# Editing a Minibinder for a DUF4358 Domain-Containing Protein

The target is a DUF4358 domain-containing protein from Bacillota.

Target sequence: MRQMKKPLAALLASALLLTGCTGGTSSEGSSTASGEESSTVSQAPLTDEDILAEVEPYLEDTVWQDPSAYASMDEFLSANLGLDSTQVAAVTIYMGAPNQNTSFFLMLTPTEEADPEVIREKLENKAEGMVNTAEMGYTQGYAGYKIIENVGRYFLVMQADATDFQELVQLLEGLED

Starting binder, 63 residues: PEEFEKEVELFGEERLFRFEVLKRGDKFRLAEAEDEDGNTSIAEIYNDGDITFFFYNPPLKKQ

Structure prediction before any mutation:
């Protein structure tokens, strides 16, 4: 099977940067490049790495779901979310380990061609599945879940601790690019 | 209880799963899934035939 250059490049860049120690190298070279005029300062676009650094305290005891373990990004998206690369440009999933964890975090950048209603439906389906796993004893119960659309991305977040849940929701809703 | 087998393409190959339906909803059936090697997962089997998996990490794919 010949590789699709576009899906492979988008998947690997997003996934590798978000979980690897190599993220530090790129942030060293690019920080604070344009903050000279405070009254009209243009903010640099938020990267997935920037967002993950902000949410890192809420990812304790979670496992990054590695797309490279799958034969393709389409297979990863289909098996985990029921989506495909015509709708998803980048995705990061951290999931609590079975029988232990209480957290779920998903960050998704849609393609320009994506249908927002399809993405919302599939994220609702994922949230329902995670709740079902808790009801069956695979994880502890969740205080709630929320789908957040902000900074050009979709987020699905779940936490067992109600304070952590509310803090993470507020953090993500407060992001600005 | 409803139980059936189905081949699912995953990790670049067809894998035979045995599903046991645990709950029926309007949009999907909730099932426990087991592959040929005994690895288990939770799955949602949608009315259109789509299947999504939760916590399926067979040893050959360990992170």
């Amino acid at each position: 099977m010949r590789q699709m250059k576009k899906p492979l490049a988008a998947l690997l860049a997003s996934a590798l940067l978000l979980t690897g120690c190599t993220g530090g190298t790129s942030s060293e070279g690019s920080s604070t490049a344009s903050g000279e005029e405070s009254s009209t300062v243009s903010q640099a676009p938020l990267t997935d790495e920037d967002i993950l650094a902000e949410v890192e305290p809420y990812l304790e005891d979670t496992v990054w779901q590695d797309p490279s373990a799958y034969a393709s990004m389409d297979e990863f998206l289909s098996a985990n979310l029921g989506l495909d690369s015509t709708q998803v440009a980048a995705v990061t999933i951290y999931m609590g380990a079975p029988n232990q964890n209480t957290s779920f975090f998903l960050m998704l950048t849609p393609t320009e061609e994506a249908d927002p209603e399809v993405i919302r439906e599939k994220l609702e389906n994922k949230a329902e599945g995670m709740v079902n796993t808790a009801e069956m004893g695979y994880t502890q119960g969740y205080a709630g879940y929320k789908i957040i659309e902000n900074v050009g991305r979709y987020f699905l977040v779940m936490q067992a601790d109600a304070t952590d849940f509310q803090e993470l929701v507020q953090l993500l809703e407060g992001l600005e690019d | 209880p409803e139980e059936f087998e189905k081949e699912v393409e995953l990790f670049g190959e067809e894998r035979l799963f045995r599903f046991e339906v645990l709950k029926r909803g309007d949009k999907f059936r909730l099932a426990e899934a087991e592959d040929e090697d005994g690895n288990t997962s939770i799955a949602e089997i949608y009315n259109d035939g789509d299947i999504t998996f939760f916590f399926y990490n067979p040893p050959l794919k360990k992170q």

All structures and effects described here are computed by a structure prediction model, not measured, and may not reflect real binding.

## Phenylalanine 28 to lysine, threonine 52 to serine

The baseline is the starting binder. The model cannot place it reliably on the target, so nothing firm can be said about what its residues touch. Phe28 sits in a loop and Thr52 in the fifth strand. One edit swaps an aromatic ring for a positive charge; the other trims a methyl group. How does predicted binding respond?

Result: this variant underperforms in silico, and the baseline stands. No trustworthy pose appears for Lys28 or Ser52 either. Both edits give up nonpolar surface, which may be part of the reason.

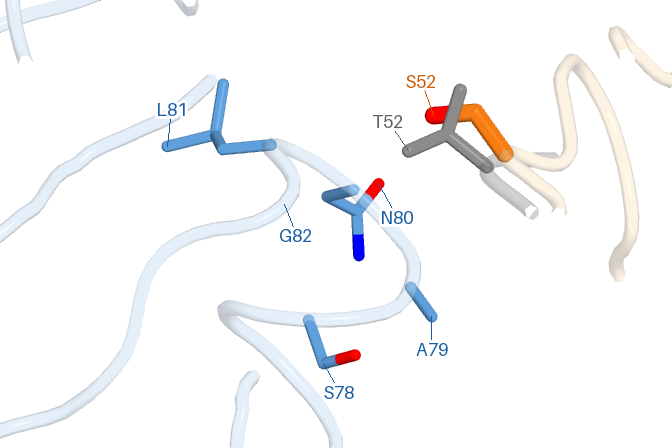
Close-up of threonine 52 to serine, with the old side chain in gray, the new one in orange and target residues Ser78, Ala79, Asn80, Leu81 and Gly82 in blue. The close-ups each come from a single predicted structure, whose polar contacts are dashed; a bond that most other predictions lack is treated as absent in the text.

## Phenylalanine 11 to arginine, phenylalanine 54 to glutamate

The baseline is still the starting binder, with its contacts unresolved. Phe11 lies in a loop and Phe54 in the fifth strand. Both rings give way to charged side chains, one positive and one negative. Is the exchange helpful, harmless or harmful?

Result: predicted binding is essentially unchanged, so the edits are not carried forward. The model does now show contacts. Arg11 packs against the target's Ala69 and Tyr70, and its backbone hydrogen-bonds to Glu75. The Glu54 side chain hydrogen-bonds to Thr133 and to the backbone of Met130, which it also packs against. Perhaps these polar contacts only make up for the lost nonpolar surface.

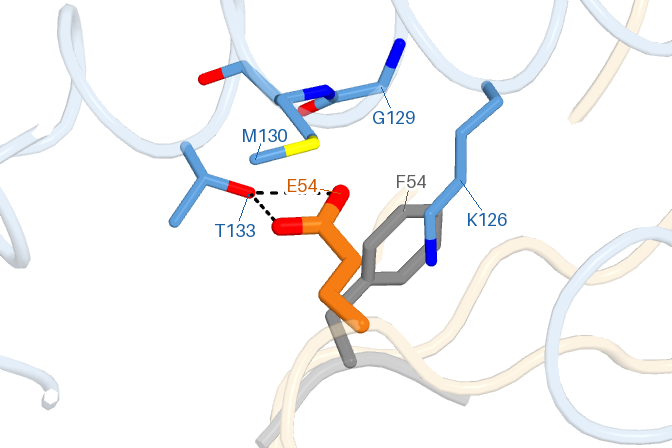
Close-up of phenylalanine 54 to glutamate, with target residues Lys126, Gly129, Met130 and Thr133.

## Leucine 30 to tyrosine, threonine 52 to phenylalanine

Leu30 is in the third strand and Thr52 in the fifth. In the baseline, still the starting binder, neither has a contact that can be trusted. Each edit installs an aromatic ring in place of a smaller side chain. Does the added bulk strengthen or weaken predicted binding?

Result: the pair is predicted to weaken binding, and the baseline is kept. Tyr30 and Phe52 have no dependable placement. Size is one possible cause, since both new side chains need more room than the old ones.

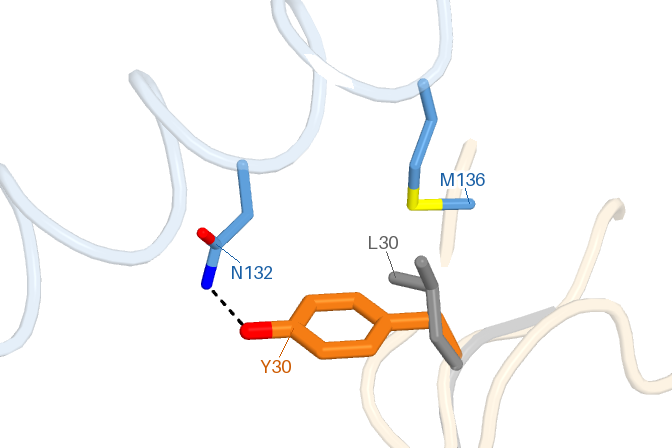
Close-up of leucine 30 to tyrosine, the old binder laid onto the new pose, with target residues Asn132 and Met136.

## Glutamate 44 to arginine, phenylalanine 54 to isoleucine

Glu44 belongs to the fourth strand and Phe54 to the fifth. The starting binder remains the baseline, so their contacts are still unknown. The first edit reverses a charge; the second replaces a ring with a branched nonpolar chain. What does the model make of the two together?

Result: predicted binding is reduced, and neither edit is kept. The model offers no reliable pose to explain why. The reversed charge at 44 may contribute, but the pair cannot show which edit matters more.

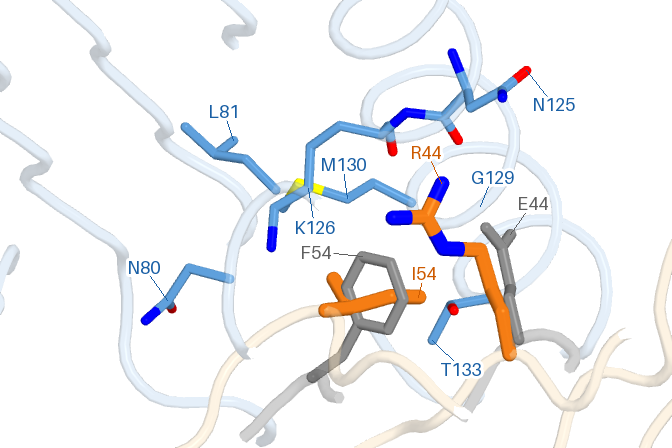
Close-up of phenylalanine 54 to isoleucine and glutamate 44 to arginine, with target residues Asn80, Leu81, Asn125, Lys126, Gly129, Met130 and Thr133.

## Glutamate 32 to valine, glutamine 63 to histidine

Glu32 sits in the third strand, and Gln63 is the binder's last residue. Neither has a settled contact in the baseline, which is unchanged. Valine removes a negative charge, while histidine brings a ring to the chain's end. Is this variant better than the baseline?

Result: it is predicted to be harmful, so the baseline stays as it was. Val32 and His63 cannot be placed with confidence. Losing the charge at 32 is a possible factor, though no contact confirms it.

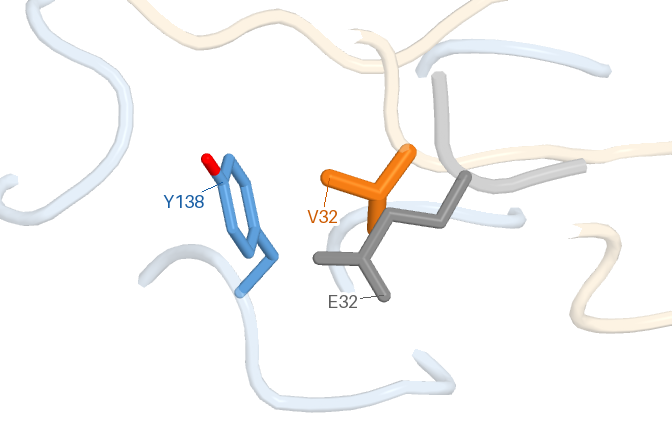
Close-up of glutamate 32 to valine, with target residue Tyr138.

## Lysine 23 to glutamate, leucine 30 to methionine

Lys23 is in the second strand and Leu30 in the third. With the starting binder still the baseline, what they touch remains unclear. One edit turns a positive charge negative; the other trades a branched nonpolar side chain for a longer, more flexible one. Which way does the prediction move?

Result: the variant underperforms in silico, and both edits are dropped. No reliable contacts emerge. The charge reversal at 23 is a reasonable suspect, because the target carries several glutamates on its helices.

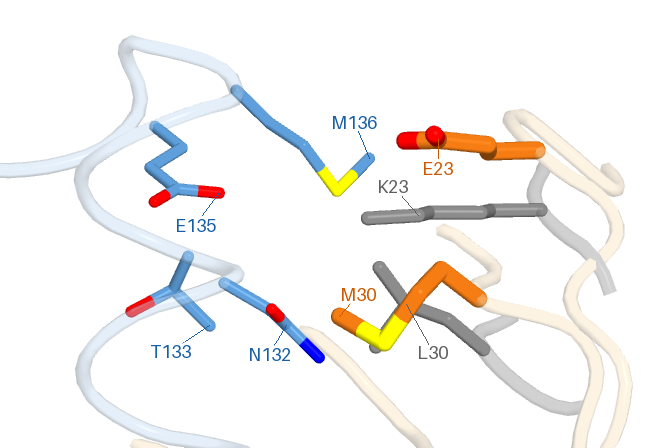
Close-up of leucine 30 to methionine and lysine 23 to glutamate, with target residues Asn132, Thr133, Glu135 and Met136.

## Leucine 10 to tyrosine, isoleucine 42 to tryptophan

Leu10 is in the first strand and Ile42 in the fourth. Their contacts in the baseline, again the starting binder, are not resolved. Both edits enlarge a nonpolar side chain into an aromatic one. Is more ring surface predicted to be helpful here?

Result: no; binding is predicted to weaken, and the baseline is retained. The model gives Tyr10 and Trp42 no firm position. As both side chains grow considerably, crowding is a plausible explanation.

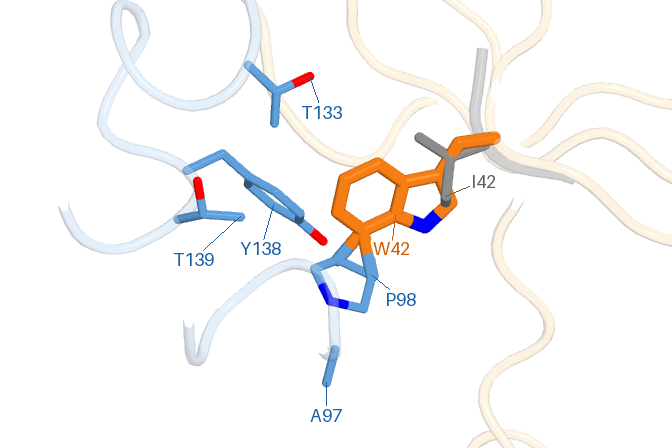
Close-up of isoleucine 42 to tryptophan, the old binder laid onto the new pose, with target residues Ala97, Pro98, Thr133, Tyr138 and Thr139.

## Phenylalanine 54 to histidine

This variant has a single edit, in the fifth strand. The baseline is the starting binder, where Phe54 has no contact that can be relied on. Histidine keeps an aromatic ring but makes it smaller and more polar. Does position 54 tolerate that?

Result: predicted binding is reduced, and phenylalanine stays. No dependable pose shows what His54 does. Its greater polarity may cost nonpolar packing; glutamate at this position, tried alongside another edit, at least had modelled hydrogen bonds to offset such a loss.

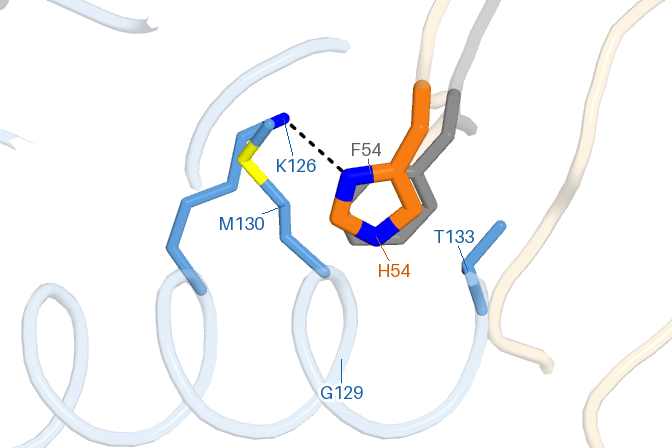
Close-up of phenylalanine 54 to histidine, with target residues Lys126, Gly129, Met130 and Thr133.

## Glycine 25 to leucine, threonine 40 to valine

Gly25 is in a loop and Thr40 in the fourth strand. The baseline is still the starting binder, with no trustworthy contacts. Leucine gives position 25 a side chain where glycine has none, and valine replaces a hydroxyl with a methyl. What follows from the two edits?

Result: the variant outperforms the baseline in silico by a large margin and becomes the new baseline. Leu25 packs against the target's Glu128 and Asn132, while Val40 makes no steady contact with the target. Leucine's added nonpolar surface may help, but the edits came together and the credit cannot be divided.

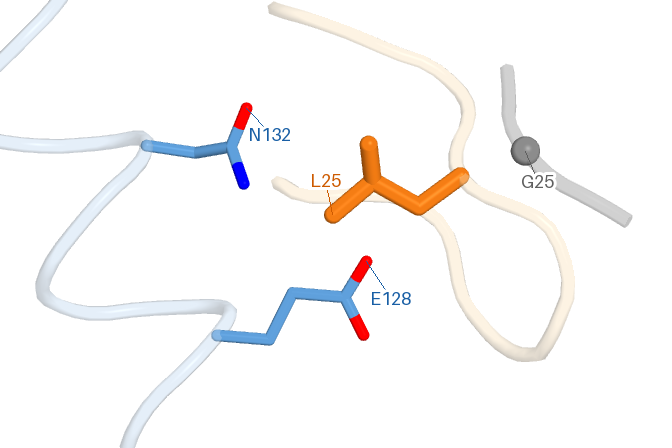
Close-up of glycine 25 to leucine, with target residues Glu128 and Asn132.

## Phenylalanine 11 to tyrosine, phenylalanine 28 to glutamine

The baseline now carries Leu25 and Val40, and its contacts can be read. In one loop, Phe11 packs against the target's Tyr70 and its backbone hydrogen-bonds to Glu75. In another, Phe28 packs against Asn125, Glu128 and Gly129. The edits add a hydroxyl to the first ring and remove the second. Are they harmless?

Result: they are predicted to be very harmful together, and the baseline is kept. The reliable pose disappears. Glutamine's loss of nonpolar surface at 28 may contribute, though the share due to Tyr11 is unknown.

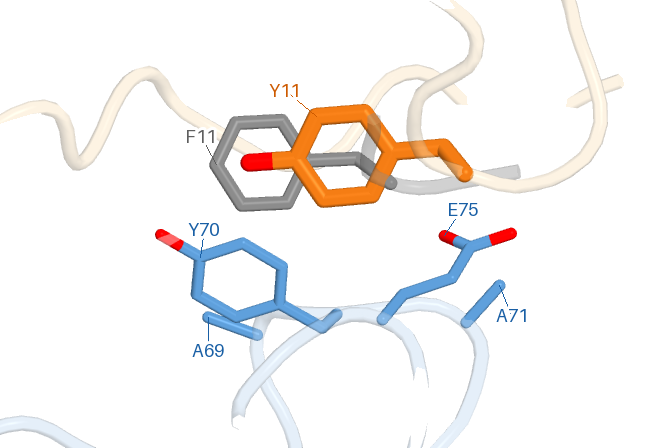
Close-up of phenylalanine 11 to tyrosine, with target residues Ala69, Tyr70, Ala71 and Glu75.

## Glutamate 32 to tyrosine, phenylalanine 55 to aspartate

In the baseline, Glu32 of the third strand only grazes the target's Tyr138. Phe55, in the fifth strand, packs against Met95, Pro98, Met130 and Thr139. One edit exchanges a charge for a ring, and the other does the reverse. How does the variant compare?

Result: predicted binding falls sharply, and neither edit is adopted. Both new residues lack a dependable pose. A likely contributor is Asp55, a small charged side chain facing a largely nonpolar patch.

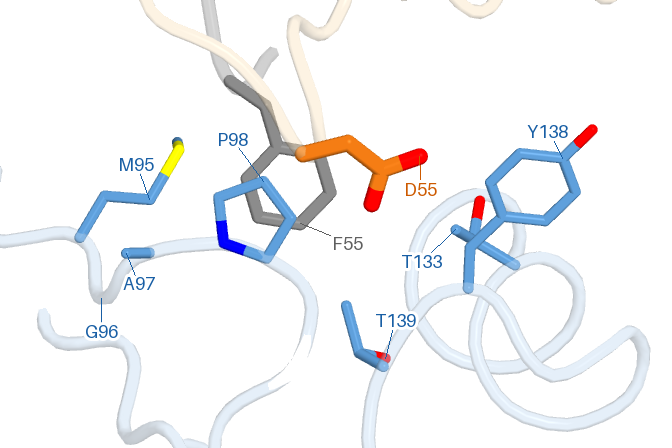
Close-up of phenylalanine 55 to aspartate, the variant laid onto the earlier design's pose, with target residues Met95, Gly96, Ala97, Pro98, Thr133, Tyr138 and Thr139.

## Lysine 23 to tyrosine, phenylalanine 53 to asparagine

Lys23, in the second strand, hydrogen-bonds to the target's Asn132 in the baseline. Phe53, in the fifth, works through its backbone, which hydrogen-bonds with the backbone of Ala79 and also to Lys126. Can these side chains change without loss?

Result: the variant is predicted to weaken binding greatly, so the baseline remains. Its pose is no longer reliable. The contacts do not fully explain this, since asparagine has the same backbone as phenylalanine. Loss of the positive charge at 23 may play a part.

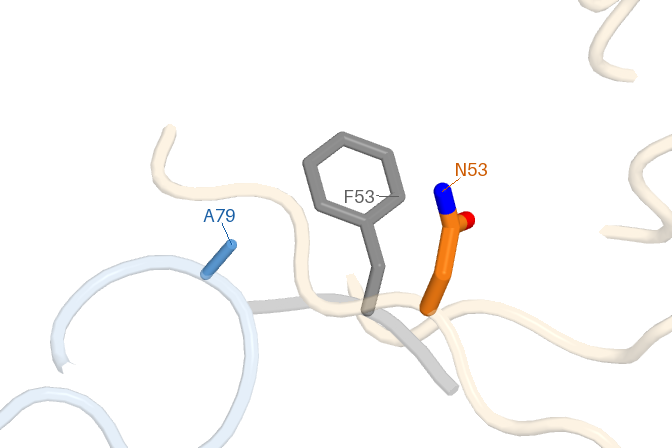
Close-up of phenylalanine 53 to asparagine, with target residue Ala79.

## Proline 58 to valine

Pro58 lies in the loop after the fifth strand and has no steady contact with the target in the baseline. Valine is also nonpolar, but lacks proline's rigid ring. Does this single edit matter?

Result: it is predicted to strengthen binding, and Val58 joins the baseline. Val58 now packs against the target's Pro98, and the binder's Leu60 gains contacts with Pro98 and Tyr138. Nonpolar contact with Pro98 is the probable benefit.

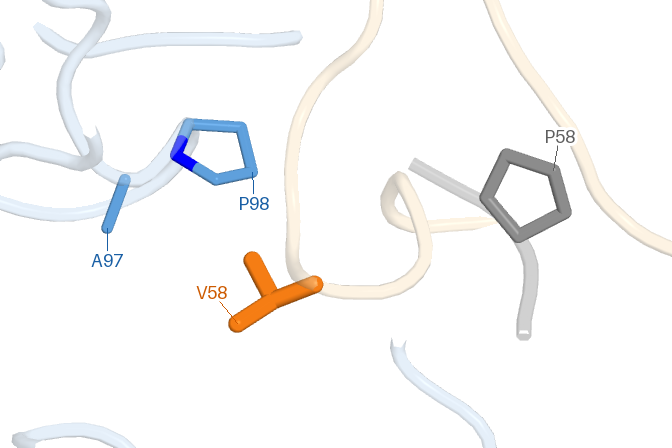
Close-up of proline 58 to valine, the old binder laid onto the new pose, with target residues Ala97 and Pro98.

## Leucine 30 to methionine, tyrosine 46 to valine

In the baseline, Leu30 of the third strand packs against the target's Gly129 and Asn132, and Tyr46 of the fourth packs against Asn125. Methionine is tested again at 30, now with a much smaller residue at 46. Where does this leave predicted binding?

Result: it is greatly reduced, and both original residues stay. The confident pose is lost. Valine is too small to replace all of tyrosine's surface and has no hydroxyl, which may explain part of the drop.

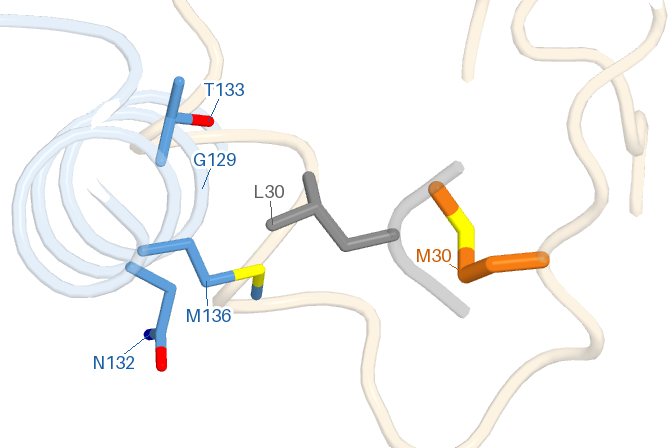
Close-up of leucine 30 to methionine, the variant laid onto the earlier design's pose, with target residues Gly129, Asn132, Thr133 and Met136.

## Phenylalanine 55 to tryptophan, lysine 61 to leucine

With Val58 in the baseline, Phe55 has only a faint contact with the target's Met95. Lys61, in the final loop, lightly meets Asn99 and Tyr138. The edits enlarge one aromatic side chain and turn a charged one nonpolar. Is the variant an advance?

Result: yes, predicted binding is improved, and both edits enter the baseline. Trp55 packs against Met95, Pro98, Met130, Thr133 and Thr139. Leu61 packs against Asn99, Tyr138, Thr139 and Gln140, and shares a backbone hydrogen bond with Tyr138. The binder's Leu30 also gains Thr133. Greater nonpolar surface probably helps, but the edits are not separated.

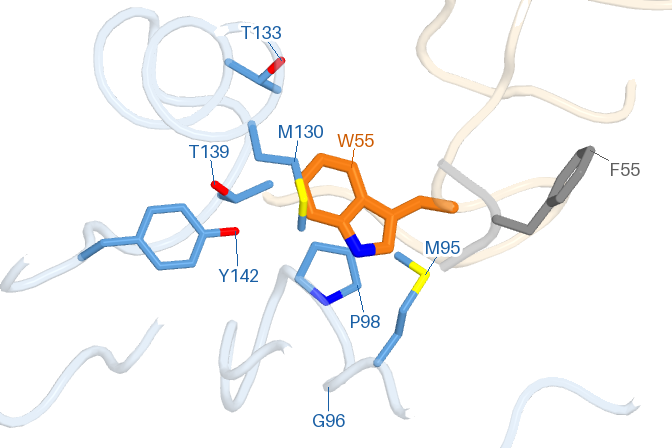
Close-up of phenylalanine 55 to tryptophan, with target residues Met95, Gly96, Pro98, Met130, Thr133, Thr139 and Tyr142.

## Threonine 52 to isoleucine, phenylalanine 54 to leucine

Both residues are in the fifth strand. In the baseline, Thr52 packs against the target's Ala79, Asn80 and Leu81, and Phe54 against Lys126, Gly129 and Met130. Isoleucine is larger and less polar than threonine; leucine is smaller than phenylalanine. What is the combined effect?

Result: the variant outperforms the baseline in silico and replaces it. Ile52 packs against Asn80, Leu81 and Gly82, and Leu54 keeps all three of its predecessor's partners. Trp55 loses its contact with Thr133. Isoleucine's nonpolar surface near Leu81 may help, though Leu54 could share the credit.

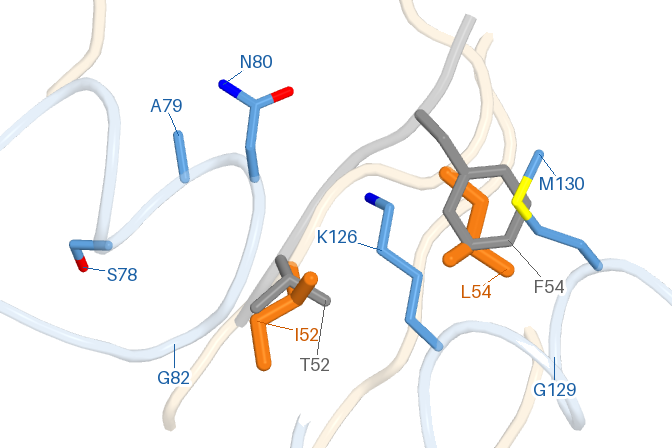
Close-up of phenylalanine 54 to leucine and threonine 52 to isoleucine, with target residues Ser78, Ala79, Asn80, Gly82, Lys126, Gly129 and Met130.

## Glutamate 44 to asparagine, leucine 61 to glutamate

In the baseline, Glu44 makes slight contact with the target's Asn125, Lys126 and Gly129. Leu61 packs against Asn99, Tyr138 and Thr139, and shares a backbone hydrogen bond with Tyr138. One edit removes a negative charge and the other introduces one. Does the balance hold?

Result: it does not; the variant underperforms by a wide margin, and the baseline is unchanged. Neither new residue has a reliable pose. Putting a charge where Leu61 makes nonpolar contact is a plausible cause, with Asn44 possibly adding to it.

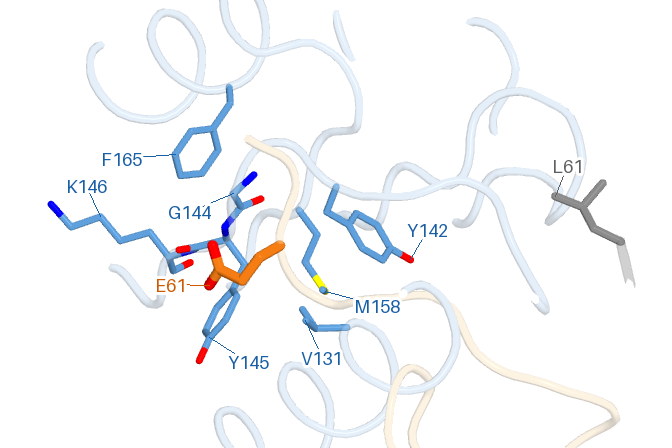
Close-up of leucine 61 to glutamate, the variant laid onto the earlier design's pose, with target residues Val131, Tyr142, Gly144, Tyr145, Lys146, Met158 and Phe165.

## Leucine 25 to phenylalanine

Leu25 packs against the target's Glu128 and Asn132 in the baseline. This lone edit keeps the side chain nonpolar but makes it larger and aromatic. Is leucine or phenylalanine preferred?

Result: leucine, as the edit is predicted to be harmful. Phe25 still packs against Glu128 and Asn132, so the change shows elsewhere. Phe28 loses Glu128, and Leu61 loses Asn99 and its backbone hydrogen bond with Tyr138. Leu30 gains Met136, and Glu32 gains packing and a hydrogen bond with Tyr138. The larger ring may disturb the fit in ways these gains do not repay.

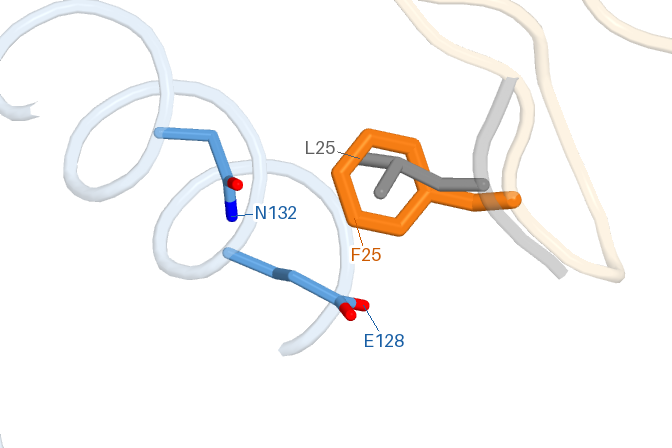
Close-up of leucine 25 to phenylalanine, with target residues Glu128 and Asn132.

## Glutamate 9 to aspartate, glutamate 44 to aspartate

In the baseline, Glu9 of the first strand barely reaches the target's Glu75, and Glu44 lightly meets Asn125, Lys126 and Gly129. Both edits preserve the negative charge and shorten the side chain by one carbon. Is so small a change harmless?

Result: far from it; predicted binding drops steeply, and both glutamates stay. The confident pose is gone. Shorter reach may matter, but such faint contacts do not account for so large an effect.

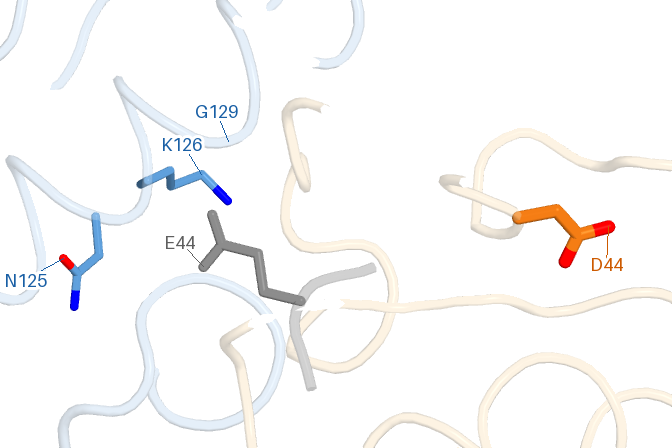
Close-up of glutamate 44 to aspartate, the variant laid onto the earlier design's pose, with target residues Asn125, Lys126 and Gly129.

## The best design

The best design overall is the last baseline, carrying Leu25, Val40, Ile52, Leu54, Trp55, Val58 and Leu61. It is predicted to bind far better than the starting binder, and its modelled pose is confident.

Final binder: PEEFEKEVELFGEERLFRFEVLKRLDKFRLAEAEDEDGNVSIAEIYNDGDIIFLWYNVPLLKQ

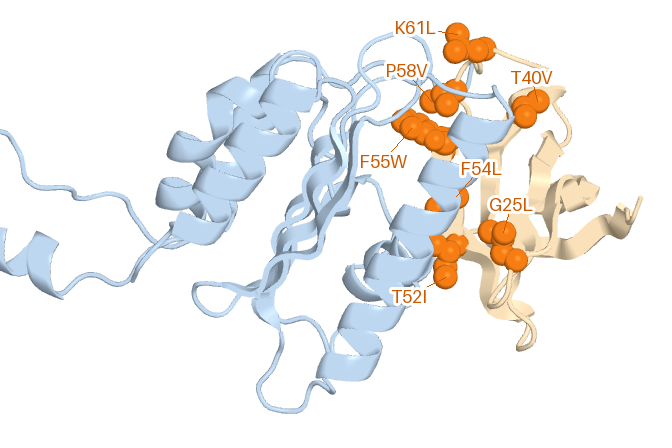
The whole final complex, with the target in pale blue, the binder in pale orange and the side chains that differ from the start as orange spheres.

## What this target wants from a binder

The predictions favor nonpolar side chains across most of the interface. Trp55 covers the target's patch around Met95, Pro98 and Met130, where aspartate, tried with another edit, did badly. Val58 and Leu60 meet Pro98, and Leu61 lies along Asn99, Tyr138 and Thr139. Valine at 58 has the clearest support, having been tested alone. At 61, leucine fared better than lysine or glutamate, always in paired edits.

Along the target's helix from Asn125 to Met136, the predictions favor Leu25, Phe28, Leu30 and Leu54. Size matters as well as polarity: phenylalanine at 25, tested alone, was worse than leucine. At 52, isoleucine appears in a successful pair, while serine and phenylalanine appear in unsuccessful ones.

A few polar features seem worth keeping. Lys23 hydrogen-bonds to Asn132, Lys27 forms a salt bridge with Glu121, and Tyr46 hydrogen-bonds to Asn125. Every replacement tried for Glu44 coincided with a loss, though never alone. The backbones of Phe11 and Phe53 also hydrogen-bond to the target, so the local chain shape there probably deserves protection.

What the predictions advise against is placing charge in the nonpolar patches at 55 and 61, trimming Phe28 to a polar chain, or assuming that a bigger ring is always better. Where edits were paired, these lessons remain tentative until each is tested alone.